Engineer: The target is an ArnR1-like winged helix-turn-helix domain-containing protein from Ignisphaera aggregans.

Target sequence: MALELSKKSIPPQITVLVVIARHDNITLKQLFEIVKHQERSSILSYSAMDELSKDLNVLLLLGLVRENDGKYSLTEKGRMIVEKVLKNYNNSIR

Starting minibinder, 76 residues: MKLSEKQIARLLIKAAAAFEKNNKKIKDSSELRAMLNVIFYIFDVSEEDEEEIIKDFKDLSSDEFEEYLMKKLGLN

Predicted complex (target, then binder):
Amino acid sequence: MALELSKKSIPPQITVLVVIARHDNITLKQLFEIVKHQERSSILSYSAMDELSKDLNVLLLLGLVRENDGKYSLTEKGRMIVEKVLKNYNNSIR
Amino acid sequence: MKLSEKQIARLLIKAAAAFEKNNKKIKDSSELRAMLNVIFYIFDVSEEDEEEIIKDFKDLSSDEFEEYLMKKLGLN
Repeated sequence: MALELSKKSIPPQITVLVVIARHDNITLKQLFEIVKHQERSSILSYSAMDELSKDLNVLLLLGLVRENDGKYSLTEKGRMIVEKVLKNYNNSIR
Repeated sequence: MKLSEKQIARLLIKAAAAFEKNNKKIKDSSELRAMLNVIFYIFDVSEEDEEEIIKDFKDLSSDEFEEYLMKKLGLN
């Protein structure tokens, strides 16, 4: 709880990227159901799919996510970034 | 096939620079700022360096911006 994570906020795009890593080939609607404000402990909150779509577009522009037939998955770059981010996170929690 | 972290960083920087070049918008677009924020997070860029980069890139061409970021991240 008193971790240094509070010093640097996680960009919402990174949270979305990690969710896609856990739910491969996910639609925008499915992704929204996961990341919308359903748990009070969740910092990430999307009130509209347009907000989520904008953050997802950033991941597409960076080449971390690809879209096929309305479903989103990680690229090779995206998978490697998720591995890096999760290693950093795991090192900070115990 | 596995890319190195250096190769990934270069590709992300190139994507941001290409977006800036292709959109002809002012350098303060919300999309570009979001792309940079993601890059800064992934490579653990300090808040001081983030502020310096955001201030500096406004005066840089797209090619200068790309090379500047490469140097800041130790990728050149």

How does it sit?

Analyst: All structures and outcomes here are model predictions, with no binding measurements behind them. The binder's first helix lies against target Leu61, Leu62, Leu64 and the stretch from Lys77 to Lys84. Its second helix runs from target Val58 and Leu62 toward Pro11 and Ile14. Binder Glu5 and Asp44 form salt bridges with target Lys84 and Lys8, respectively.

Engineer: How does V38L/I39P/D59P/L75I alter recognition of the target?

Analyst: Predicted recognition worsens sharply, and no reliable placement emerges. Binder Val38 originally rests on target Gln13 and Leu62, while the other positions make little contact. Prolines in the second and third helices probably disrupt backbone hydrogen bonding, so this says little about Leu38 itself.

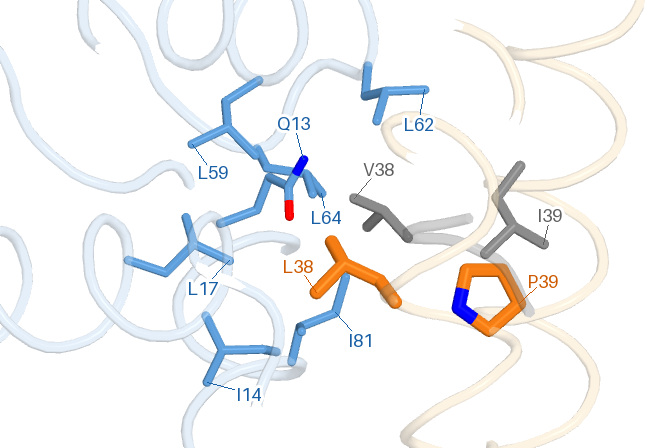
V38L and I39P near target Gln13, Ile14 and Leu62, with old side chains gray, new ones orange and target residues blue. Throughout, dashed lines are the polar contacts of just the one model drawn; the description keeps to bonds found in a majority of the models.

Engineer: Consider S4D/L12G/N37F/V38P. Does it raise, lower or preserve binding?

Analyst: It greatly lowers predicted binding, leaving the docking uncertain. Glycine removes the binder side chain covering target Leu62 and Leu64, and proline replaces Val38 within a helix. Either could undermine this hydrophobic contact.

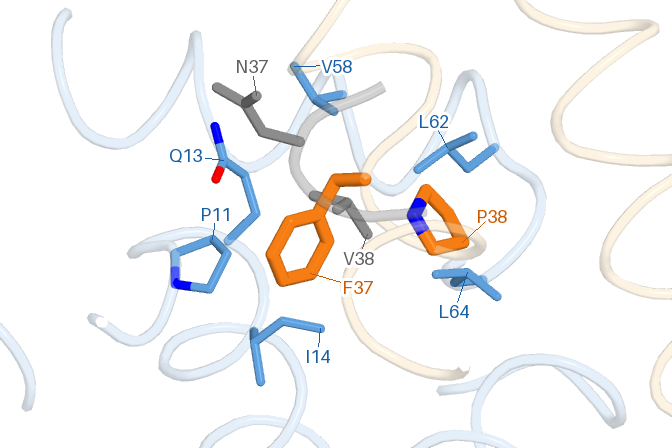
V38P and N37F, overlaid on the earlier pose, near target Pro11, Gln13 and Leu62.

Engineer: Where does M1H/I8L/S61T stand relative to the best design so far?

Analyst: Ahead in predicted binding, so all three mutations carry forward. Binder Leu8 keeps isoleucine's contacts with target Met80 and Ile81 and adds Lys77. Leucine suits helices and may fit better along lysine's hydrocarbon stem, though its effect isn't isolated. Binder His1 only grazes the target, and Thr61 stays clear.

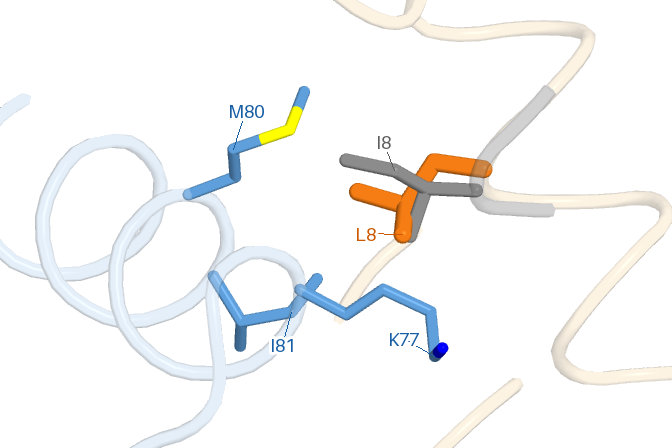
I8L beside target Lys77, Met80 and Ile81.

Engineer: How's binding affected by L3I/E5R/Y41V/I42A?

Analyst: Negatively, the prediction says. Binder Arg5 puts a positive charge beside target Lys84 in place of a salt bridge. In the second helix, Val41 loses tyrosine's contacts with target Ile10 and Val85, while Ala42 gives up Ile14 and Lys84. Repulsion and thinner packing probably both contribute.

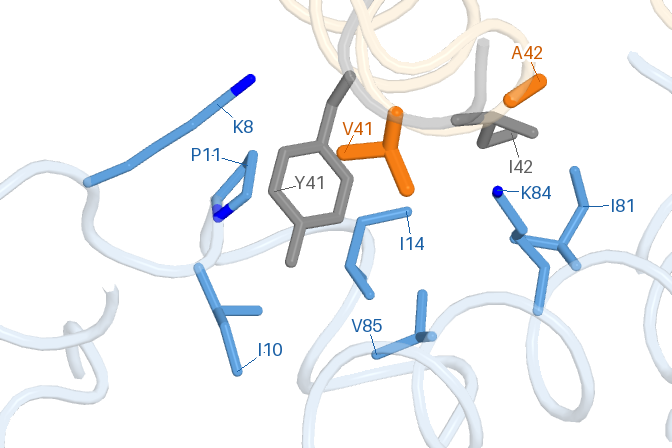
Y41V and I42A near target Ile10, Pro11, Ile14 and Ile81.

Engineer: What does L3Y/L8Q/L12V/Y41I do to recognition?

Analyst: Predicted recognition is much worse, with no dependable arrangement of the pair. Binder Gln8 brings a polar group to a position facing target Met80 and Ile81. Val12 and Ile41 also shrink side chains that covered hydrophobic surface. Any of these might be responsible.

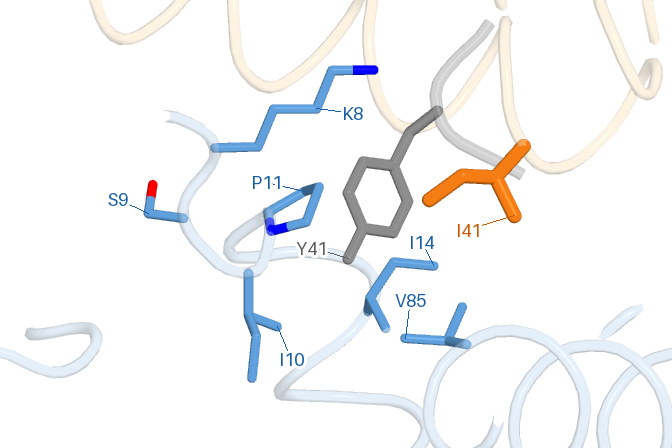
Y41I near target Ile10, Pro11, Ile14 and Val85.

Engineer: Does K2R/V38L/Y41W/D44G raise, lower or preserve binding?

Analyst: It raises predicted binding, and this becomes the best design so far. Binder Trp41 keeps tyrosine's contacts, extends to target Leu5 and Ser6, and hydrogen-bonds to the backbone at Ser6, Lys8 and Ser9. Binder Leu38 adds target Pro11 and Ile14 to valine's contacts.

Binder Asp44 has no steady contact by this stage, whereas Gly44 forms a backbone hydrogen bond with target Glu4. Binder Arg2 stays clear. Larger side chains and a flexible glycine plausibly cooperate to hold the target's N-terminal loop, but the credit can't be divided.

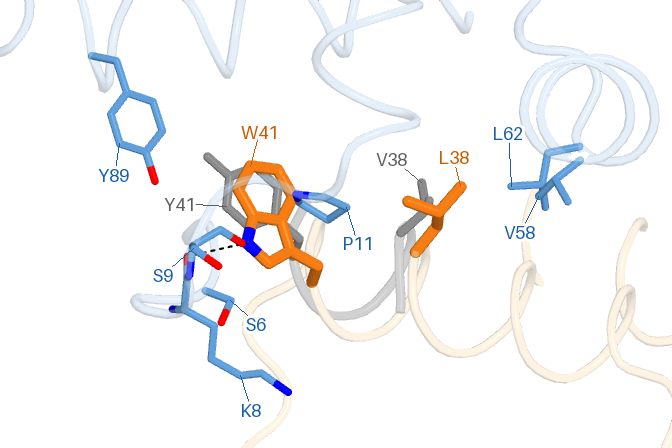
Y41W and V38L near target Ser6, Lys8, Ser9, Pro11 and Leu62.

Engineer: How does A9L/M35Q/I42V compare with the best design so far?

Analyst: It falls far behind in the prediction, and the binder shifts. Its polar Gln35 loses methionine's contacts with target Leu61 and Leu62. Its Val42 leaves target Ile14 and Ile81 for Lys84 and Asn88, while Leu9 makes no steady contact. Weaker hydrophobic anchoring by the second helix may explain the movement.

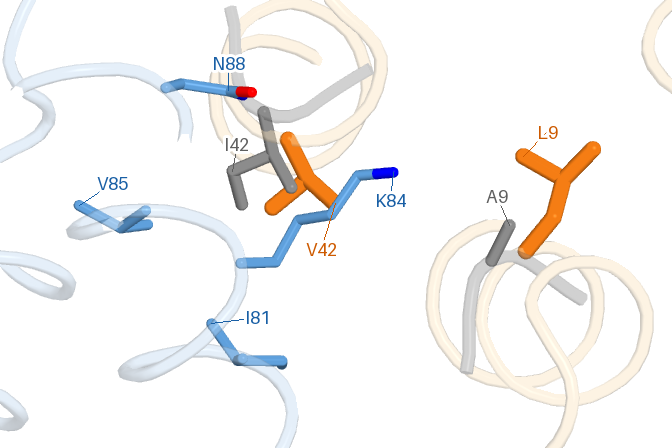
I42V and A9L, with the old binder overlaid on the new pose, near target Ile81, Lys84 and Asn88.

Engineer: How's binding affected by L3Q/E5I/F43N?

Analyst: Very negatively, as modelled. Binder Gln3 lets go of target Glu76 and Met80, and Ile5 cannot form the salt bridge to Lys84. Binder Asn43 loses phenylalanine's contact with the target's Leu3. These peripheral contacts may matter collectively.

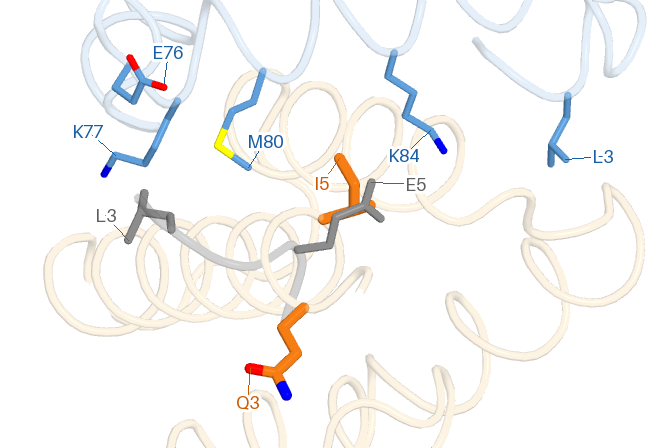
E5I and L3Q near target Glu76, Met80 and Lys84.

Engineer: How does L12D/G74Y/L75M change recognition?

Analyst: Predicted recognition deteriorates badly, and the pose moves. Binder Asp12 still touches target Leu62 and adds a backbone hydrogen bond, but burying a charge against leucine is probably costly. The mutations near the binder's end lose only glancing contact with target Met1.

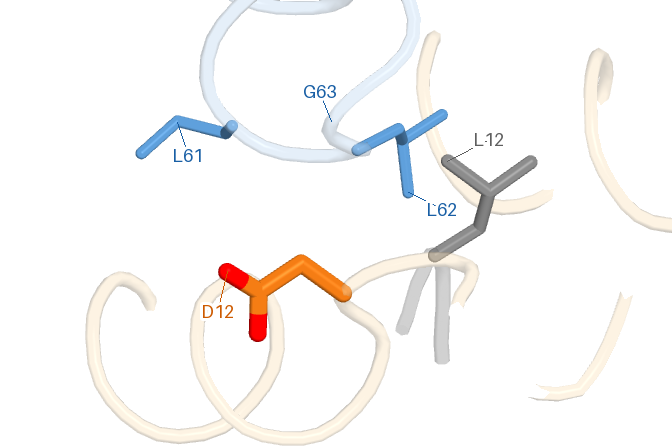
L12D, with the old binder overlaid on the new pose, near target Leu61, Leu62 and Gly63.

Engineer: Consider E5D/F19Y/W41Y/I42V. Does binding rise, fall or hold?

Analyst: It is predicted to fall, with a shifted pose. Binder Asp5 keeps the salt bridge, and Tyr19 still meets target Leu61. However, Tyr41 loses tryptophan's hydrogen bonds and its reach to target Leu5 and Ser6, while Val42 loses target Ile14. That supports a role for tryptophan without isolating it.

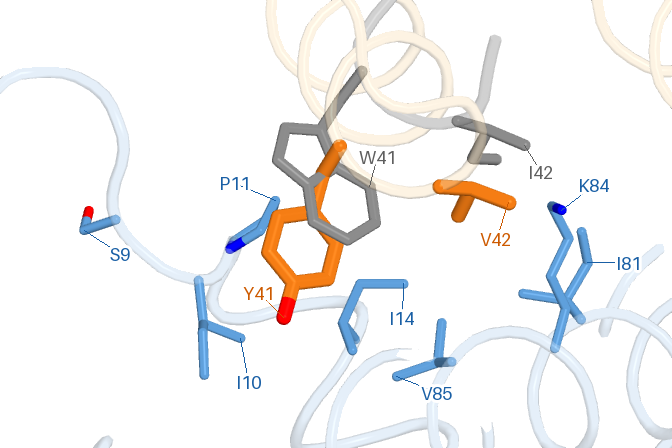
W41Y and I42V near target Ser9, Pro11, Ile14 and Ile81.

Engineer: Where does L3F/A15L/F19K/L73E stand?

Analyst: Far behind the best design so far in predicted binding. The binder moves, and its positions 15, 19 and 73 lose target Leu62, Leu61 and Met1, respectively. Binder Phe3 retains target Met80. Leucine may crowd the space alanine occupied, while the new charges suit hydrophobic partners poorly.

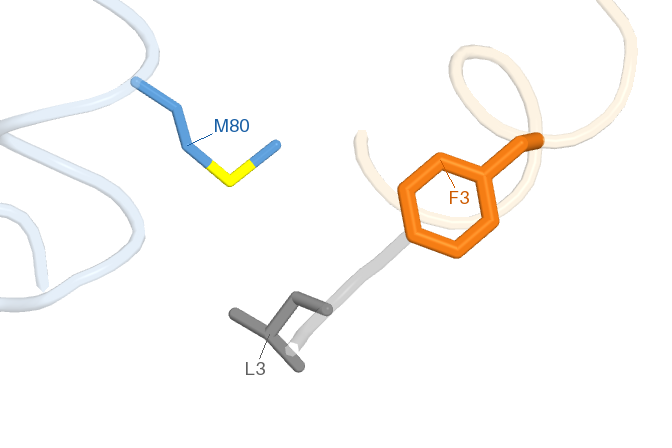
L3F, with the old binder overlaid on the new pose, beside target Met80.

Engineer: What's the effect of L8V/L12F/A15W/F43Y on binding?

Analyst: Strongly negative in the prediction, which finds no trustworthy pose. Binder Leu12 and Ala15 both contact target Leu62 beforehand, so bulky rings there could overfill the space. Binder Val8 also offers less reach toward target Lys77 and Met80.

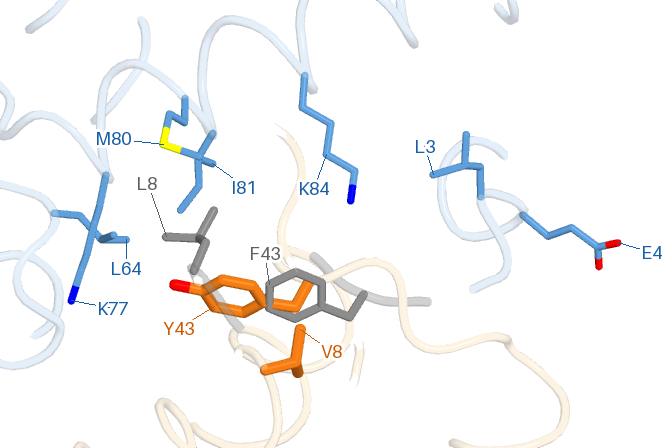
F43Y and L8V near target Leu3, Glu4, Lys77 and Met80.

Engineer: How does E5F/L12Q/F19I/E47D alter recognition?

Analyst: It is expected to worsen greatly. Binder Phe5 touches target Lys84 but cannot pair with its charge. Binder Gln12 hydrogen-bonds to the backbone of target Leu62, yet puts a polar group among leucines, which may cost more than it gains. Binder Ile19 retains target Leu61, and Asp47 loses only a faint contact.

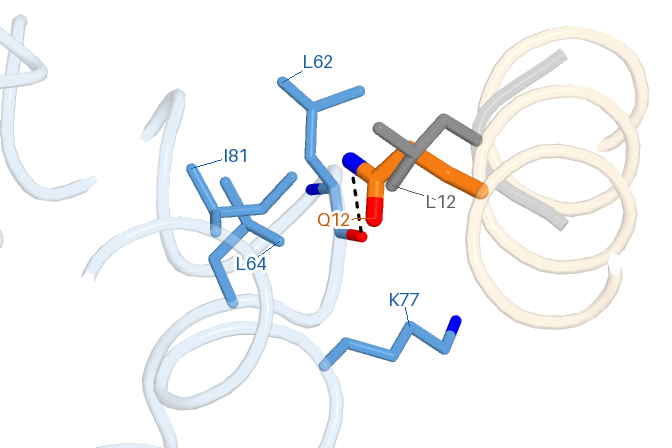
L12Q near target Leu62, Leu64 and Ile81.

Engineer: Does F19M/F43M/G74I raise, lower or preserve binding?

Analyst: It lowers predicted binding steeply. Binder Met19 still meets target Leu61, but Met43 loses the target's Leu3 and only brushes Glu4. Flexible methionines may pack less firmly than rings, and Ile74 may strain a loop suited to glycine. The contact changes seem modest for such a drop.

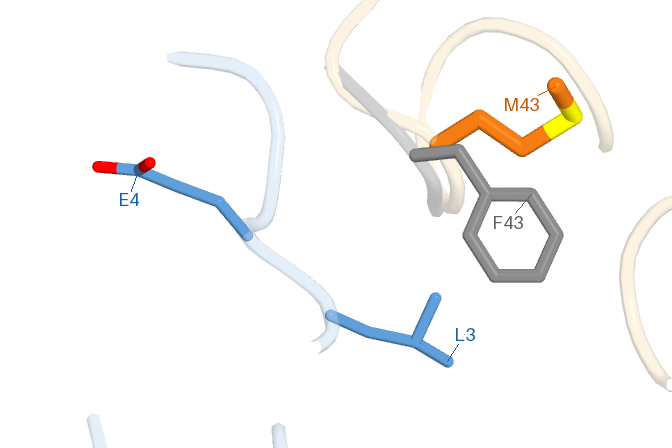
F43M beside target Leu3 and Glu4.

Engineer: Where does E5D/L8M/A15G/L73F fall relative to the best design so far?

Analyst: Far behind, by prediction, though most contacts survive. Binder Asp5 keeps the salt bridge, Met8 touches target Lys77, Met80 and Ile81, and Phe73 retains target Met1. Binder Gly15 loses target Leu62 and may destabilize the first helix, but the contacts alone don't explain so large a loss.

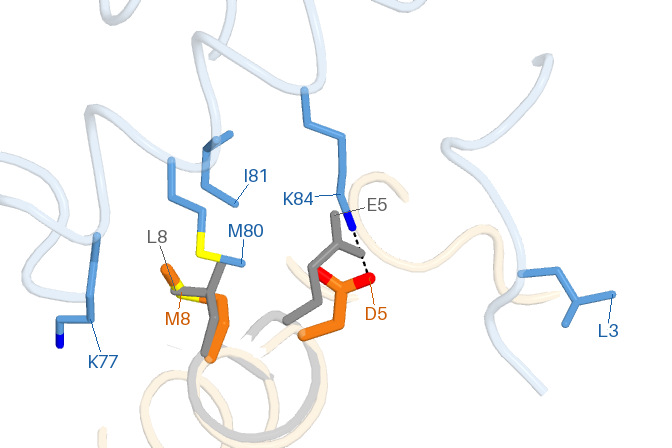
L8M and E5D near target Lys77, Met80, Ile81 and Lys84.

Engineer: How's binding affected by L3V/S4N/L8P/E31L?

Analyst: The predicted effect is heavily negative. Binder Val3 loses target Glu76 and Met80, Pro8 loses target Lys77, and the salt bridge to Lys84 disappears. Binder Leu31 keeps its contact with target Leu61. Proline probably distorts the start of the first helix.

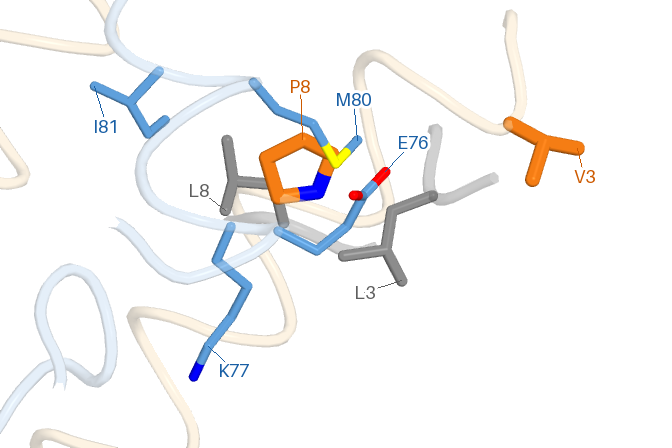
L8P and L3V near target Glu76, Lys77, Met80 and Ile81.

Engineer: Which design is best overall?

Analyst: The one combining M1H/I8L/S61T with K2R/V38L/Y41W/D44G. It has better predicted binding than the start and a confidently modelled interface.

Final sequence: HRLSEKQLARLLIKAAAAFEKNNKKIKDSSELRAMLNLIFWIFGVSEEDEEEIIKDFKDLTSDEFEEYLMKKLGLN

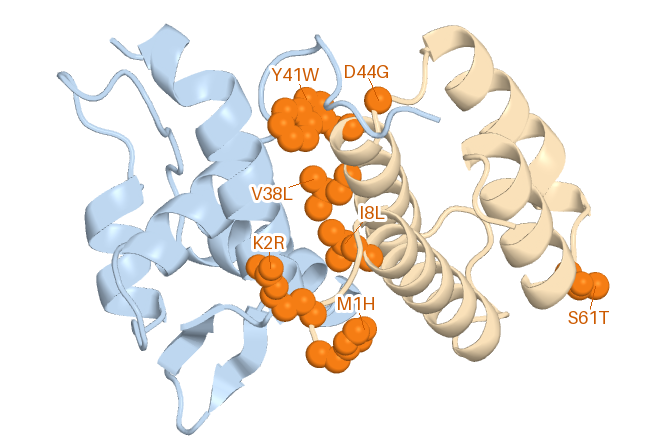
The final complex, with the target pale blue, the binder pale orange and side chains that differ from the start as orange spheres.

Engineer: What does this target want from a binder?

Analyst: The predictions favor broad hydrophobic coverage from two intact helices, although grouped mutations leave individual preferences tentative. On and just before the binder's first helix, that means Leu3 and Leu8 against target Met80, Leu12 and a small Ala15 against Leu62, and Phe19 against Leu61. An acidic residue at binder position 5 complements target Lys84.

On the second helix, they favor binder Met35 over target Leu61 and Leu62, with Leu38 and Ile42 around target Ile14. Binder Trp41, Phe43 and Gly44 engage the target's N-terminal loop through ring packing and hydrogen bonds to its backbone.

They disfavor proline or glycine within these helices, polar groups at binder positions 8, 12 and 35, bulk at 15, smaller side chains at 41 and 42, and a positive charge facing target Lys84.